The starting design was a 93-residue minibinder modelled against prefoldin subunit beta from Candidatus Altarchaeota. It sat with one strand paired along the edge of a target strand, flanked by its own second and third helices.

Target sequence: MEIPRQLQDKIAQFQEIQNQLQAIALQRQQFILQSRDIENALSELEKFEKGKIYESLGPIMIETTKEKSEKKLKEEKETLDARIKILEKQEKKLNEKLRELGEEIQSSIRGGGGLTAG

Starting binder sequence: SRARDRLNASTRIVLREAKEAGASKAVQRAIRNFGKQVPAVLRALRGGVDSIIFLVDEDDEDEDEDDEDRRDVLAVLLELSNLAKEVLREESQ

Computed backbone of the complex, before any changes:
């Protein structure tokens, strides 16, 4: 296999960015599912009229109120949605880098015989 | 889904044992309400959420709950939460 060092480095970089993108996409999907779960919980809480509300805090369980629960869930959702937007921006940047690097690699293969003739 | 099926099965066993032991209606209601929330509980635990909210409805206005019933409900919900954590720990092995 006669691949110039510079082209090998670009291919390795492409694969690394691909791996990063996969990890970020998975994390964003997990946060999206959590955000939907919080929205569903808020909907259930809004309909909840009579009963007790309990909160798990690590090794303990406490009784709480509807108002405290709603406030806490809304704050958690806001934080989570902000993280999702950050990950979306990172995905877009990495996709652009992959596209650019892919074009560089393809260009080197088609017209880059001068680099290998060194 | 394997964790969900296993936790649902464990929850049904806890309910059966609570009934056989003569647990209060409040405790049995808490276990049934936990069962409805199993998917949300598992997703929250997988995501590392700081706290999990449990809703336990009360259909009868003539509540016989006392401080002992309240303590028992807290204890069984904690037991069920720990079962959920164990199921997820086993899933990751």
């Amino acid at each position: 296999m006669e691949i110039p060092r510079q082209l090998q480095d670009k291919i390795a970089q492409f694969q690394e960015i691909q791996n990063q993108l996969q990890a970020i996409a998975l994390q964003r999907q997990q946060f999206i599912l959590q955000s939907r779960d919080i929205e569903n919980a808020l909907s259930e809480l809004e309909k909840f009229e009579k009963g007790k509300i309990y909160e798990s805090l690590g090794p303990i369980m406490i009784e709480t109120t509807k108002e405290k629960s709603e406030k806490k869930l809304k704050e958690e959702k806001e934080t989570l949605d902000a993280r999702i937007k950050i990950l979306e921006k990172q995905e877009k940047k990495l996709n652009e880098k992959l596209r650019e690097l892919g074009e560089e690699i393809q260009s080197s293969i088609r017209g880059g015989g001068g680099l290998t003739a060194g | 889904s394997r964790a969900r099926d296993r936790l649902n099965a464990s929850t049904r066993i806890v309910l059966r044992e609570a009934k056989e032991a003569g647990a209060s209606k409040a405790v049995q209601r808490a276990i049934r309400n936990f069962g409805k929330q199993v998917p949300a509980v598992l997703r929250a635990l997988r995501g590392g959420v700081d706290s999990i909210i449990f809703l336990v409805d009360e259909d009868d206005e003539d509540e016989d709950e006392d401080d002992e019933d309240r303590r028992d409900v807290l204890a069984v919900l904690l037991e069920l939460s720990n079962l959920a954590k164990e199921v997820l720990r086993e899933e990751s092995q």

Backbone hydrogen bonds joined binder Ile52, Phe54, Val56 and Glu58 to target Ser56, Tyr54, Lys52 and Lys50, respectively. Binder Leu55 lay against target Glu44, Leu45, Phe48 and Ile53, while the third helix covered target Tyr54 and Met61 and the second approached target Asp37. All structures and outcomes described here were computed, and no affinity was measured. Each variant was made from and compared with the baseline, the best design up to that point; mutations always refer to the binder.

The L55F/D57L/L74W variant showed greatly reduced predicted binding. Aromatic rings replaced strand residue Leu55 and third-helix Leu74, which had rested on target Tyr54, Met61 and Ile62; binder Asp57 had been peripheral. Crowding at the leucine sites was plausible, but no reliable pose was obtained to check it.

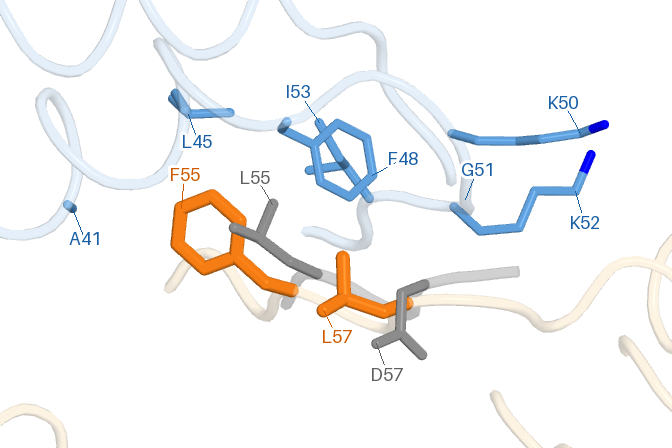
Close-up of L55F/D57L near target Leu45, Phe48, Lys50 and Ile53, with old side chains gray, new ones orange and target residues blue. In every panel, a dashed line is a polar contact in that particular model; a bond that most other predictions lack is treated as absent in the text.

With I52Q/E63L/L78R, predicted binding was essentially unchanged, and the baseline was kept. On the binder strand, Gln52 preserved the backbone bond to target Ser56. Loop residue Leu63 gained packing against target Lys50, whereas third-helix Arg78 largely gave up the leucine's contact with target Pro59 and Ile60. These changes were either minor or compensating.

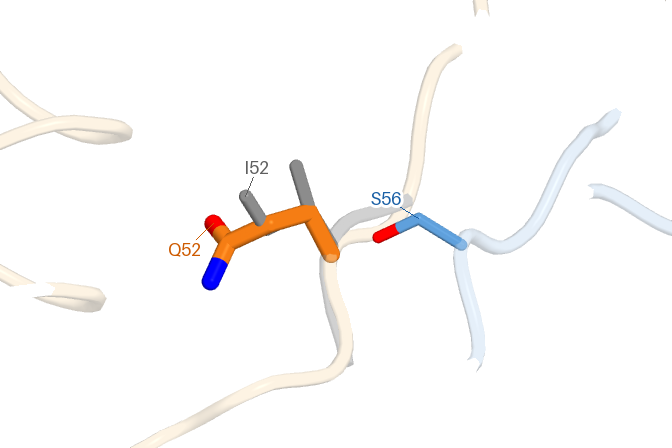
The I52Q mutation beside target Ser56.

G47T/S51K/L55W weakened the modelled interaction. The mutations added a side chain in the second helix near target Gln34, replaced a strand serine hydrogen-bonded to target Glu55, and greatly enlarged binder residue 55. Tryptophan may have been too bulky there, although the complex was too uncertain to interpret.

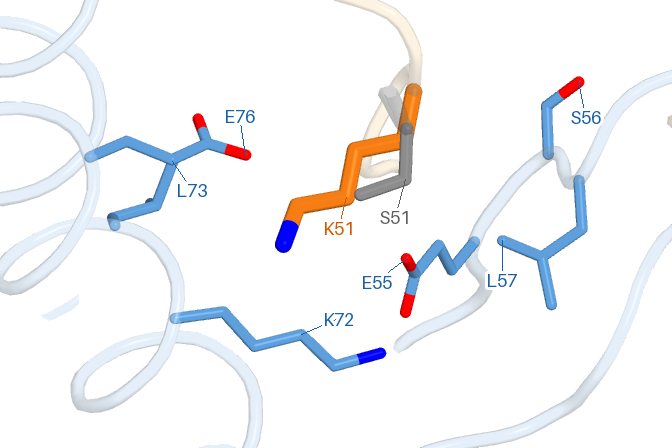
The S51K mutation among target Glu55, Lys72, Leu73 and Glu76.

V49R/L83E improved predicted binding and became the baseline. In the binder loop preceding the strand, Val49 had only grazed the target, whereas Arg49 lay against target Asp37 and Ile38 and formed a salt bridge with the aspartate. Arginine's long aliphatic stem and charged tip suit such neighbouring nonpolar and acidic groups. The backbone of binder Gly47 also gained a hydrogen bond to target Gln34. Third-helix residue 83 made no persistent target contact in either form, but the mutations were not tested separately.

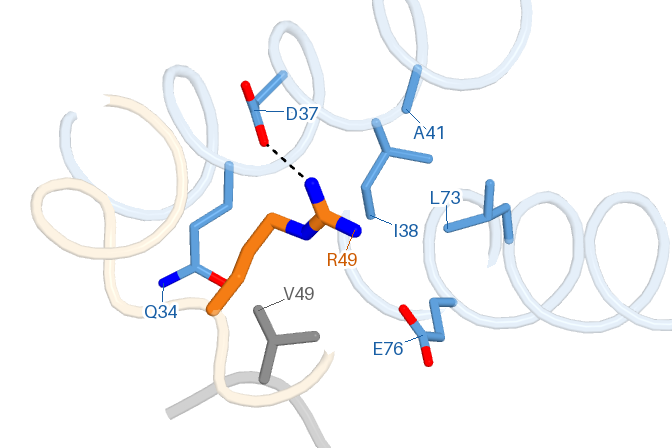
The V49R mutation with target Gln34, Asp37, Ile38 and Glu76.

By the model, A44S/F54D was far less likely to bind. Second-helix Ala44 had only brushed target Asp37, but binder Phe54 had paired with the target strand and covered target Tyr54 and Met61. Burying a carboxylate on that nonpolar surface would probably be costly, though the variant could not be placed with confidence.

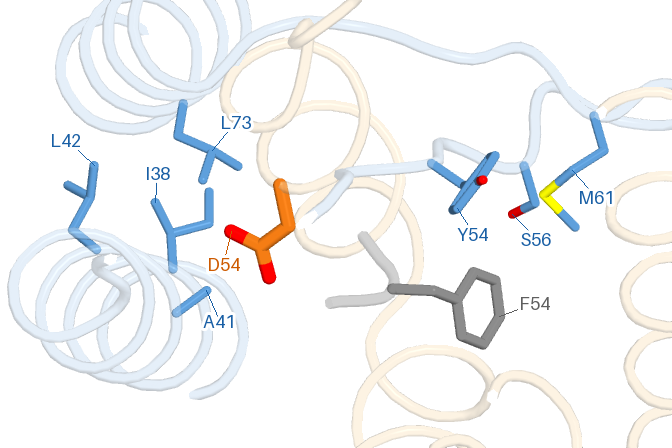
F54D laid onto the earlier design's pose, near target Tyr54, Ser56 and Met61.

Predicted binding fell with R49K/D50Y/F54T. Despite its positive charge, binder Lys49 did not reproduce the salt bridge to target Asp37, while neighbouring Tyr50 settled against target Gln34, Ile38 and Glu76. Binder Thr54 kept the strand pairing but lost the ring's packing on target Tyr54 and Met61. The tyrosine's new contacts apparently did not offset these losses.

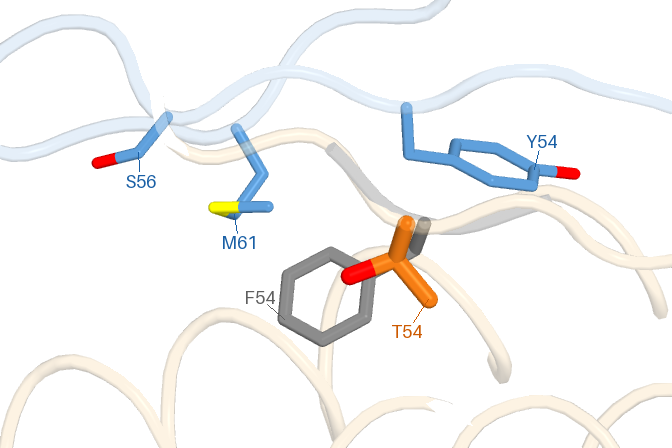
The F54T mutation beside target Tyr54, Ser56 and Met61.

For A44Y/R49I/R70H, the modelled interaction was weaker. Binder Tyr44 reached target Asp37, but Ile49 lost the arginine's packing and salt bridge there. In the third helix, His70 met target Glu63 through a hydrogen bond and packing in place of a salt bridge. The loss of charge pairing was a plausible cause.

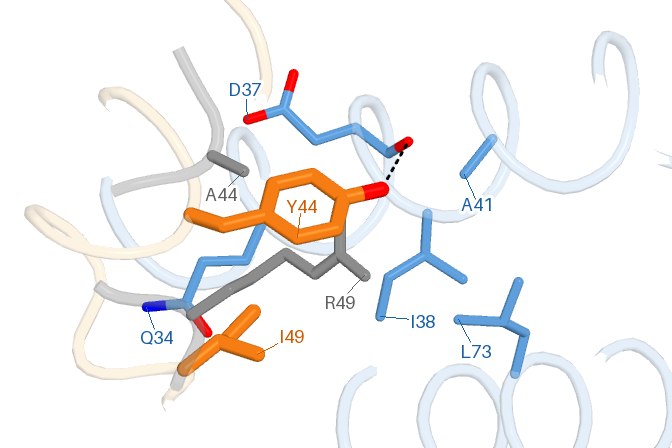
R49I/A44Y shown with target Gln34, Asp37 and Ile38.

D50K/E65V left predicted binding about the same and was not carried forward. Both sites lay in binder loops at the margin of the interface. Residue 50 only skimmed target Ser56 and Gly58 with either charge, and residue 65 lost just a glancing contact with target Lys52.

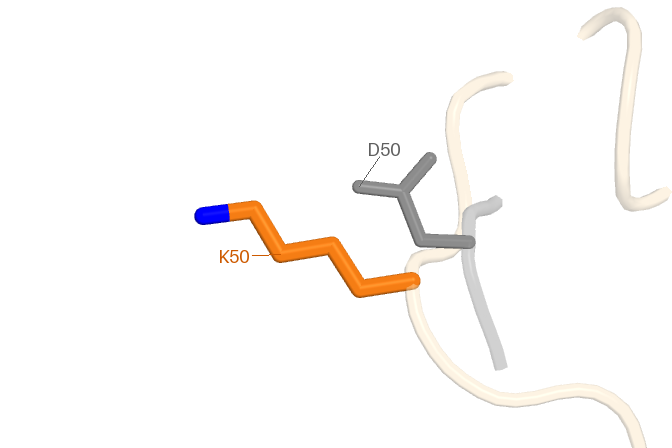
The D50K mutation, with no target residue close enough to be drawn.

L55M/V73T made no appreciable difference to predicted binding, so the baseline stood. Binder Met55 retained contact with target Glu44 and Phe48, exchanging target Ile53 for Leu45, and third-helix Thr73 rested on target Tyr54 as valine had. A flexible hydrophobic side chain of roughly leucine's size thus appeared acceptable at binder position 55.

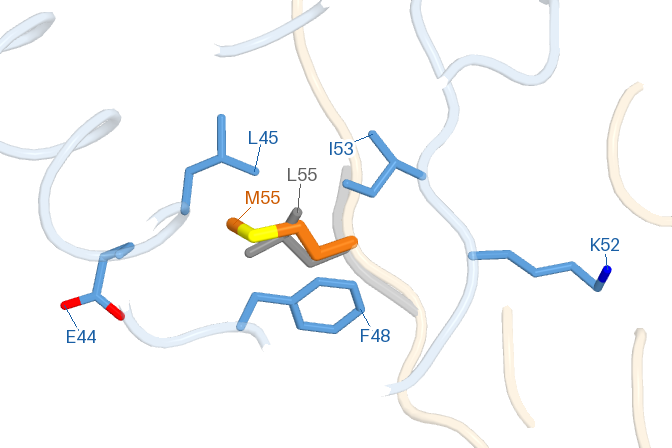
The L55M mutation among target Glu44, Leu45, Phe48 and Ile53.

With G47A/S51N/S81V, the modelled interaction grew stronger, and all three mutations entered the baseline. Binder Ala47 kept the backbone hydrogen bond to target Gln34 and added packing against target Leu33 and Gln34. On the strand, Asn51 hydrogen-bonded to target Glu55 and Glu76, where the shorter serine had reached only Glu55. Third-helix residue 81 remained marginal, and binder Lys85 lost its bond to the backbone of target Gly58. The added methyl group and the amide may both have helped, but their effects were not separated.

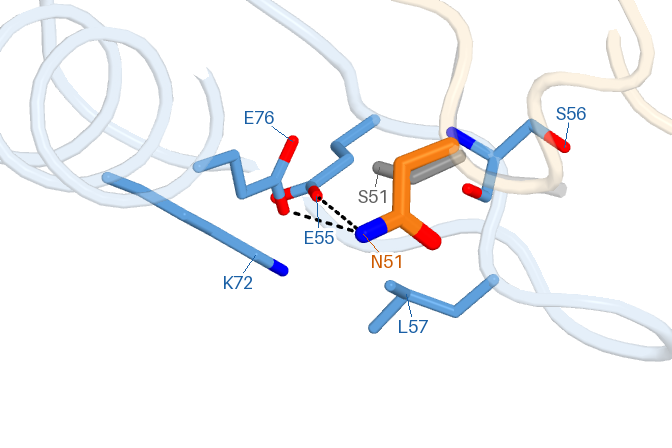
The S51N mutation with target Glu55, Lys72 and Glu76.

The R49S/I52F/E58D variant had reduced predicted binding. Binder Ser49 lost the arginine's salt bridge and packing on the target helix, and nearby Ala47 disengaged from target Leu33 and Gln34. Binder Phe52 and Asp58 preserved their backbone bonds. A salt bridge from binder Arg43 to target Asp37 appeared, but seemingly could not replace what was lost.

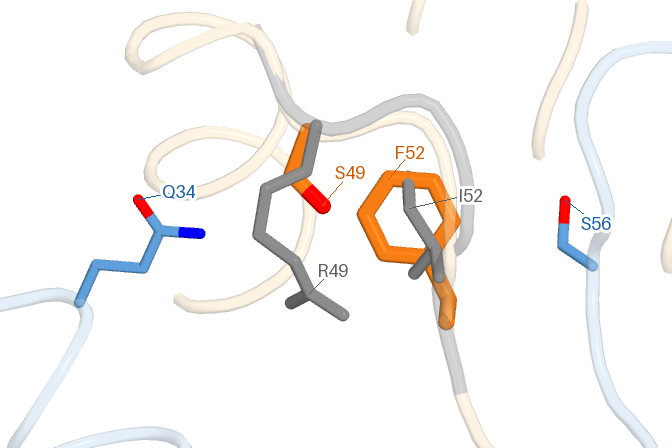
R49S/I52F near target Gln34 and Ser56, with the old binder laid onto the new pose.

R46Q/N51L/L55M was about as likely to bind as the baseline, by the model, and was not retained. Binder Leu51 traded the asparagine's hydrogen bonds for packing against target Glu55, Lys72 and Leu73, suggesting that this site could use either chemistry. Binder Met55 again occupied the leucine's site, and second-helix Arg46 had little contact to lose.

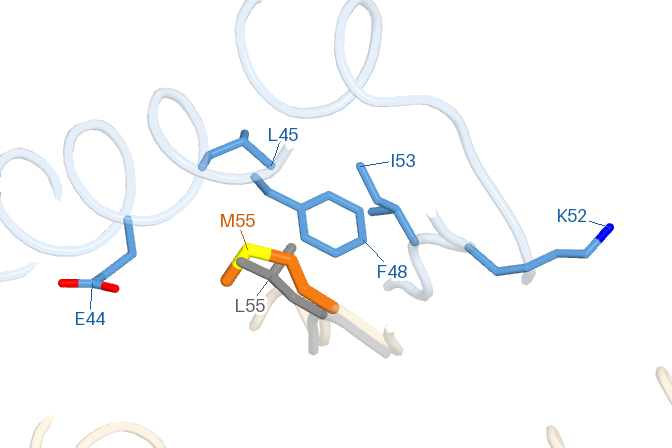
The L55M mutation in this variant, beside target Glu44, Leu45 and Phe48.

V56Y/E65S/L78F lowered predicted binding. Binder Tyr56 kept the valine's backbone bond to target Lys52 and its contact with target Tyr54, while loop residue 65 stayed peripheral. Binder Phe78 touched target Pro59 and Met61 instead of Pro59 and Ile60. These modest differences did not explain the result.

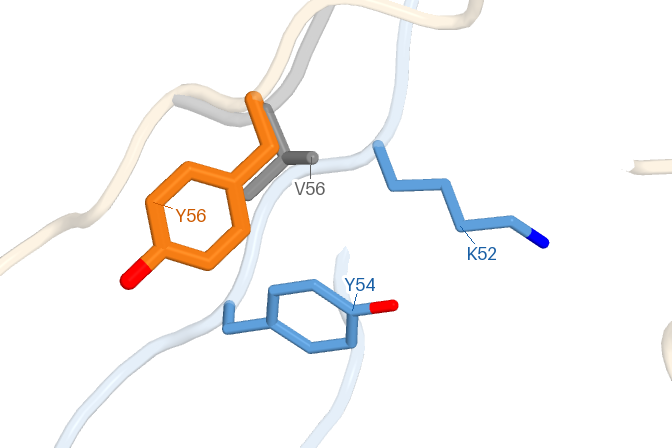
The V56Y mutation beside target Lys52 and Tyr54.

A47S/I52F gave a weaker modelled interaction. Binder Ser47 still touched target Leu33 and made backbone hydrogen bonds with target Gln30 and Gln34, although packing on Gln34 was lost. Binder Phe52 stayed paired with target Ser56 and added packing there. The contacts offered no clear explanation; both variants carrying I52F fared worse, but neither isolated it.

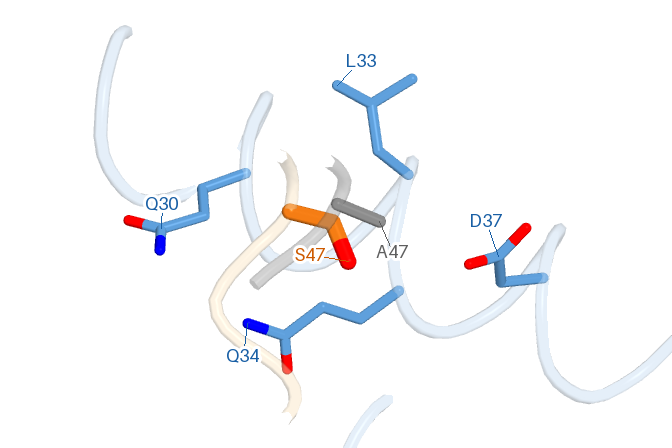
The A47S mutation with target Gln30, Leu33, Gln34 and Asp37.

With R49E/D50T/L55V, predicted binding dropped sharply. No dependable pose emerged, so any explanation rested on the baseline structure. There, binder Glu49 would put a negative charge near target Asp37, and the shorter Val55 might underfill the site formed by target Leu45, Phe48 and Ile53. Binder Asp50 had been only lightly engaged.

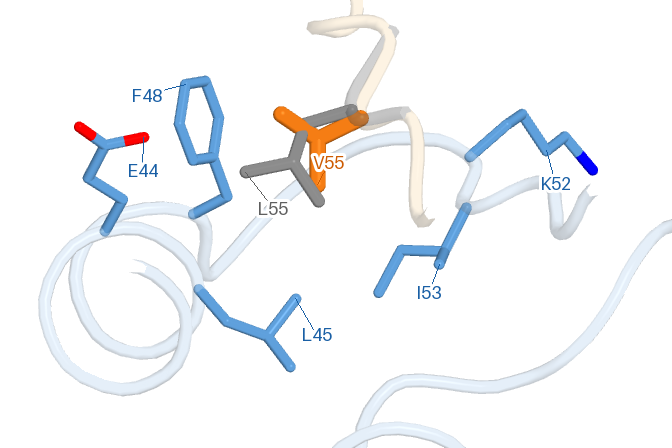
The L55V mutation among target Glu44, Leu45, Phe48 and Ile53.

A47Y/G48D made the design less likely to bind in the model. Binder Tyr47 still lay against target Leu33 and Gln34 but lost the backbone hydrogen bond, and loop residue Asp48 found no lasting partner. Binder Arg49 also lost its packing on target Asp37. The larger ring or the removal of a flexible glycine may have disturbed this turn.

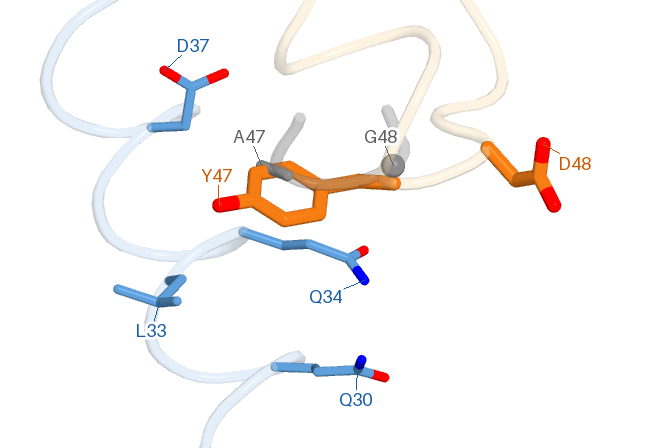
A47Y/G48D shown with target Gln30, Leu33, Gln34 and Asp37.

The modelled interaction became much weaker with I52A/L55N/E58K. Binder Ala52 maintained its backbone pairing, but polar Asn55 kept only target Phe48 among the leucine's partners. Binder Lys58 lost the backbone bond to target Lys50 and brought a positive charge close to target Lys52. Poorer hydrophobic packing and charge repulsion could both have contributed.

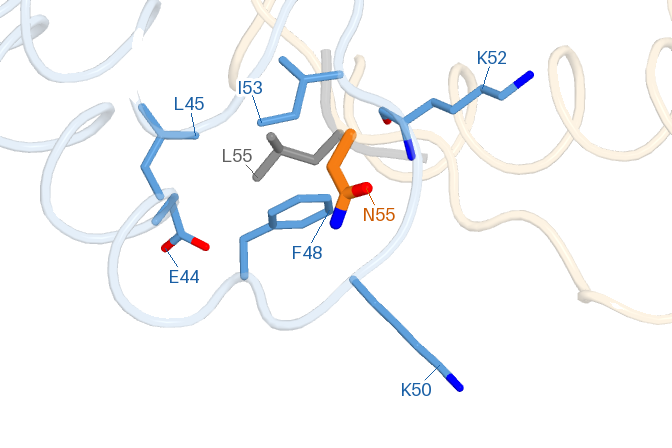
The L55N mutation near target Leu45, Phe48 and Ile53.

A40R/A44Y/L74W greatly reduced predicted binding. In the second helix, Tyr44 rested on target Asp37 and Arg40 scarcely reached it, while binder Ala47 lost its packing on target Leu33 and its hydrogen bond to target Gln34. Binder Trp74 retained target Tyr54 and Met61 but not Ile62. Added bulk may have kept the helices from seating closely, although the contacts only partly explained so large a change.

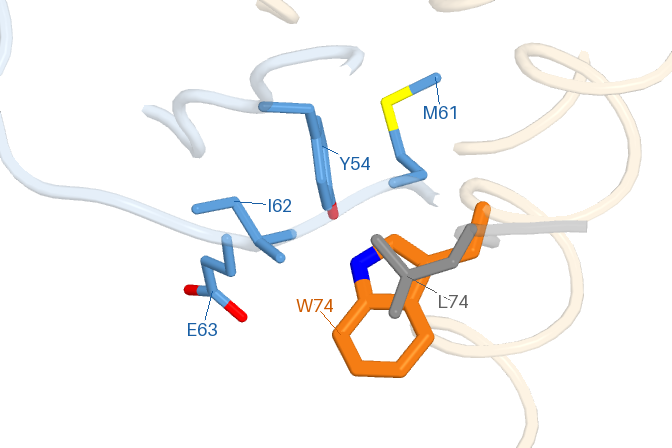
The L74W mutation with target Tyr54, Met61, Ile62 and Glu63.

For N51V/F54K/L74G, predicted binding was reduced. The binder shifted, so that its Val51 paired with target Ser56 and its Lys54 left target Tyr54 for Leu45 and Phe48. Binder Gly74, lacking a side chain, hardly touched target Tyr54 and Met61. Removing hydrophobic cover from that patch may have allowed the strand to slip.

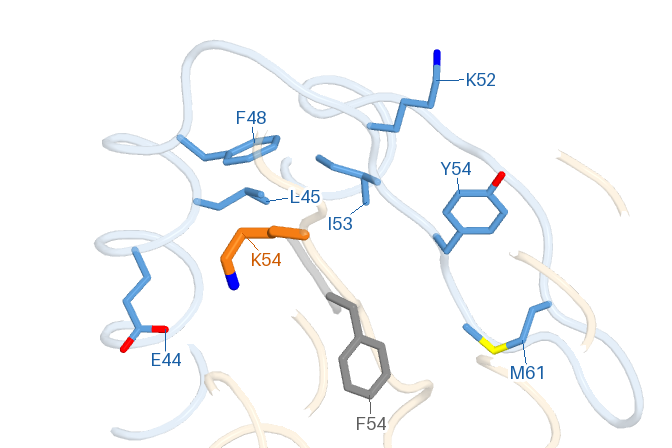
The F54K mutation with target Leu45, Phe48, Tyr54 and Met61.

The best design overall combined V49R/L83E with G47A/S51N/S81V. Its predicted binding was greatly improved over the starting design, and its interface was modelled with confidence.

Final binder sequence: SRARDRLNASTRIVLREAKEAGASKAVQRAIRNFGKQVPAVLRALRAGRDNIIFLVDEDDEDEDEDDEDRRDVLAVLLELVNEAKEVLREESQ

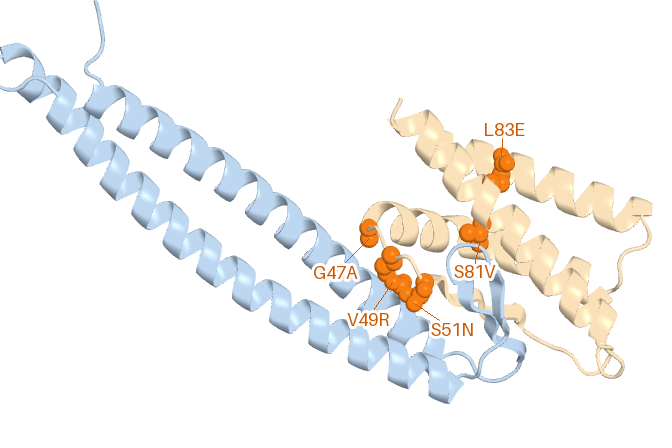
The whole final complex, with the target pale blue, the binder pale orange and side chains that differ from the start as orange spheres.

Taken together, the predictions favored a binder whose residues 52, 54, 56 and 58 paired through the backbone with the target edge from Ser56 to Lys50, supported by hydrophobic side chains of suitable size. These were leucine or methionine at binder position 55, against target Leu45 and Phe48, and binder Phe54, Leu74 and Leu77 over the patch around target Tyr54 and Met61. Toward the target helices, the preferred binder had a small alanine at 47, arginine at 49 to pair with target Asp37, and asparagine at 51 to bridge target Glu55 and Glu76, with leucine also tolerated there. It retained Arg70 opposite target Glu63.

Because every variant combined mutations, the preferences at single positions remained inferences. With that limit, the predictions disfavored binders with aromatic, shorter or polar residues at 55, polar or charged residues at 54, tryptophan or glycine at 74, any tested replacement for Arg49, aromatic bulk at 44, 47 or 52, or a positive charge at 58 beside target Lys52.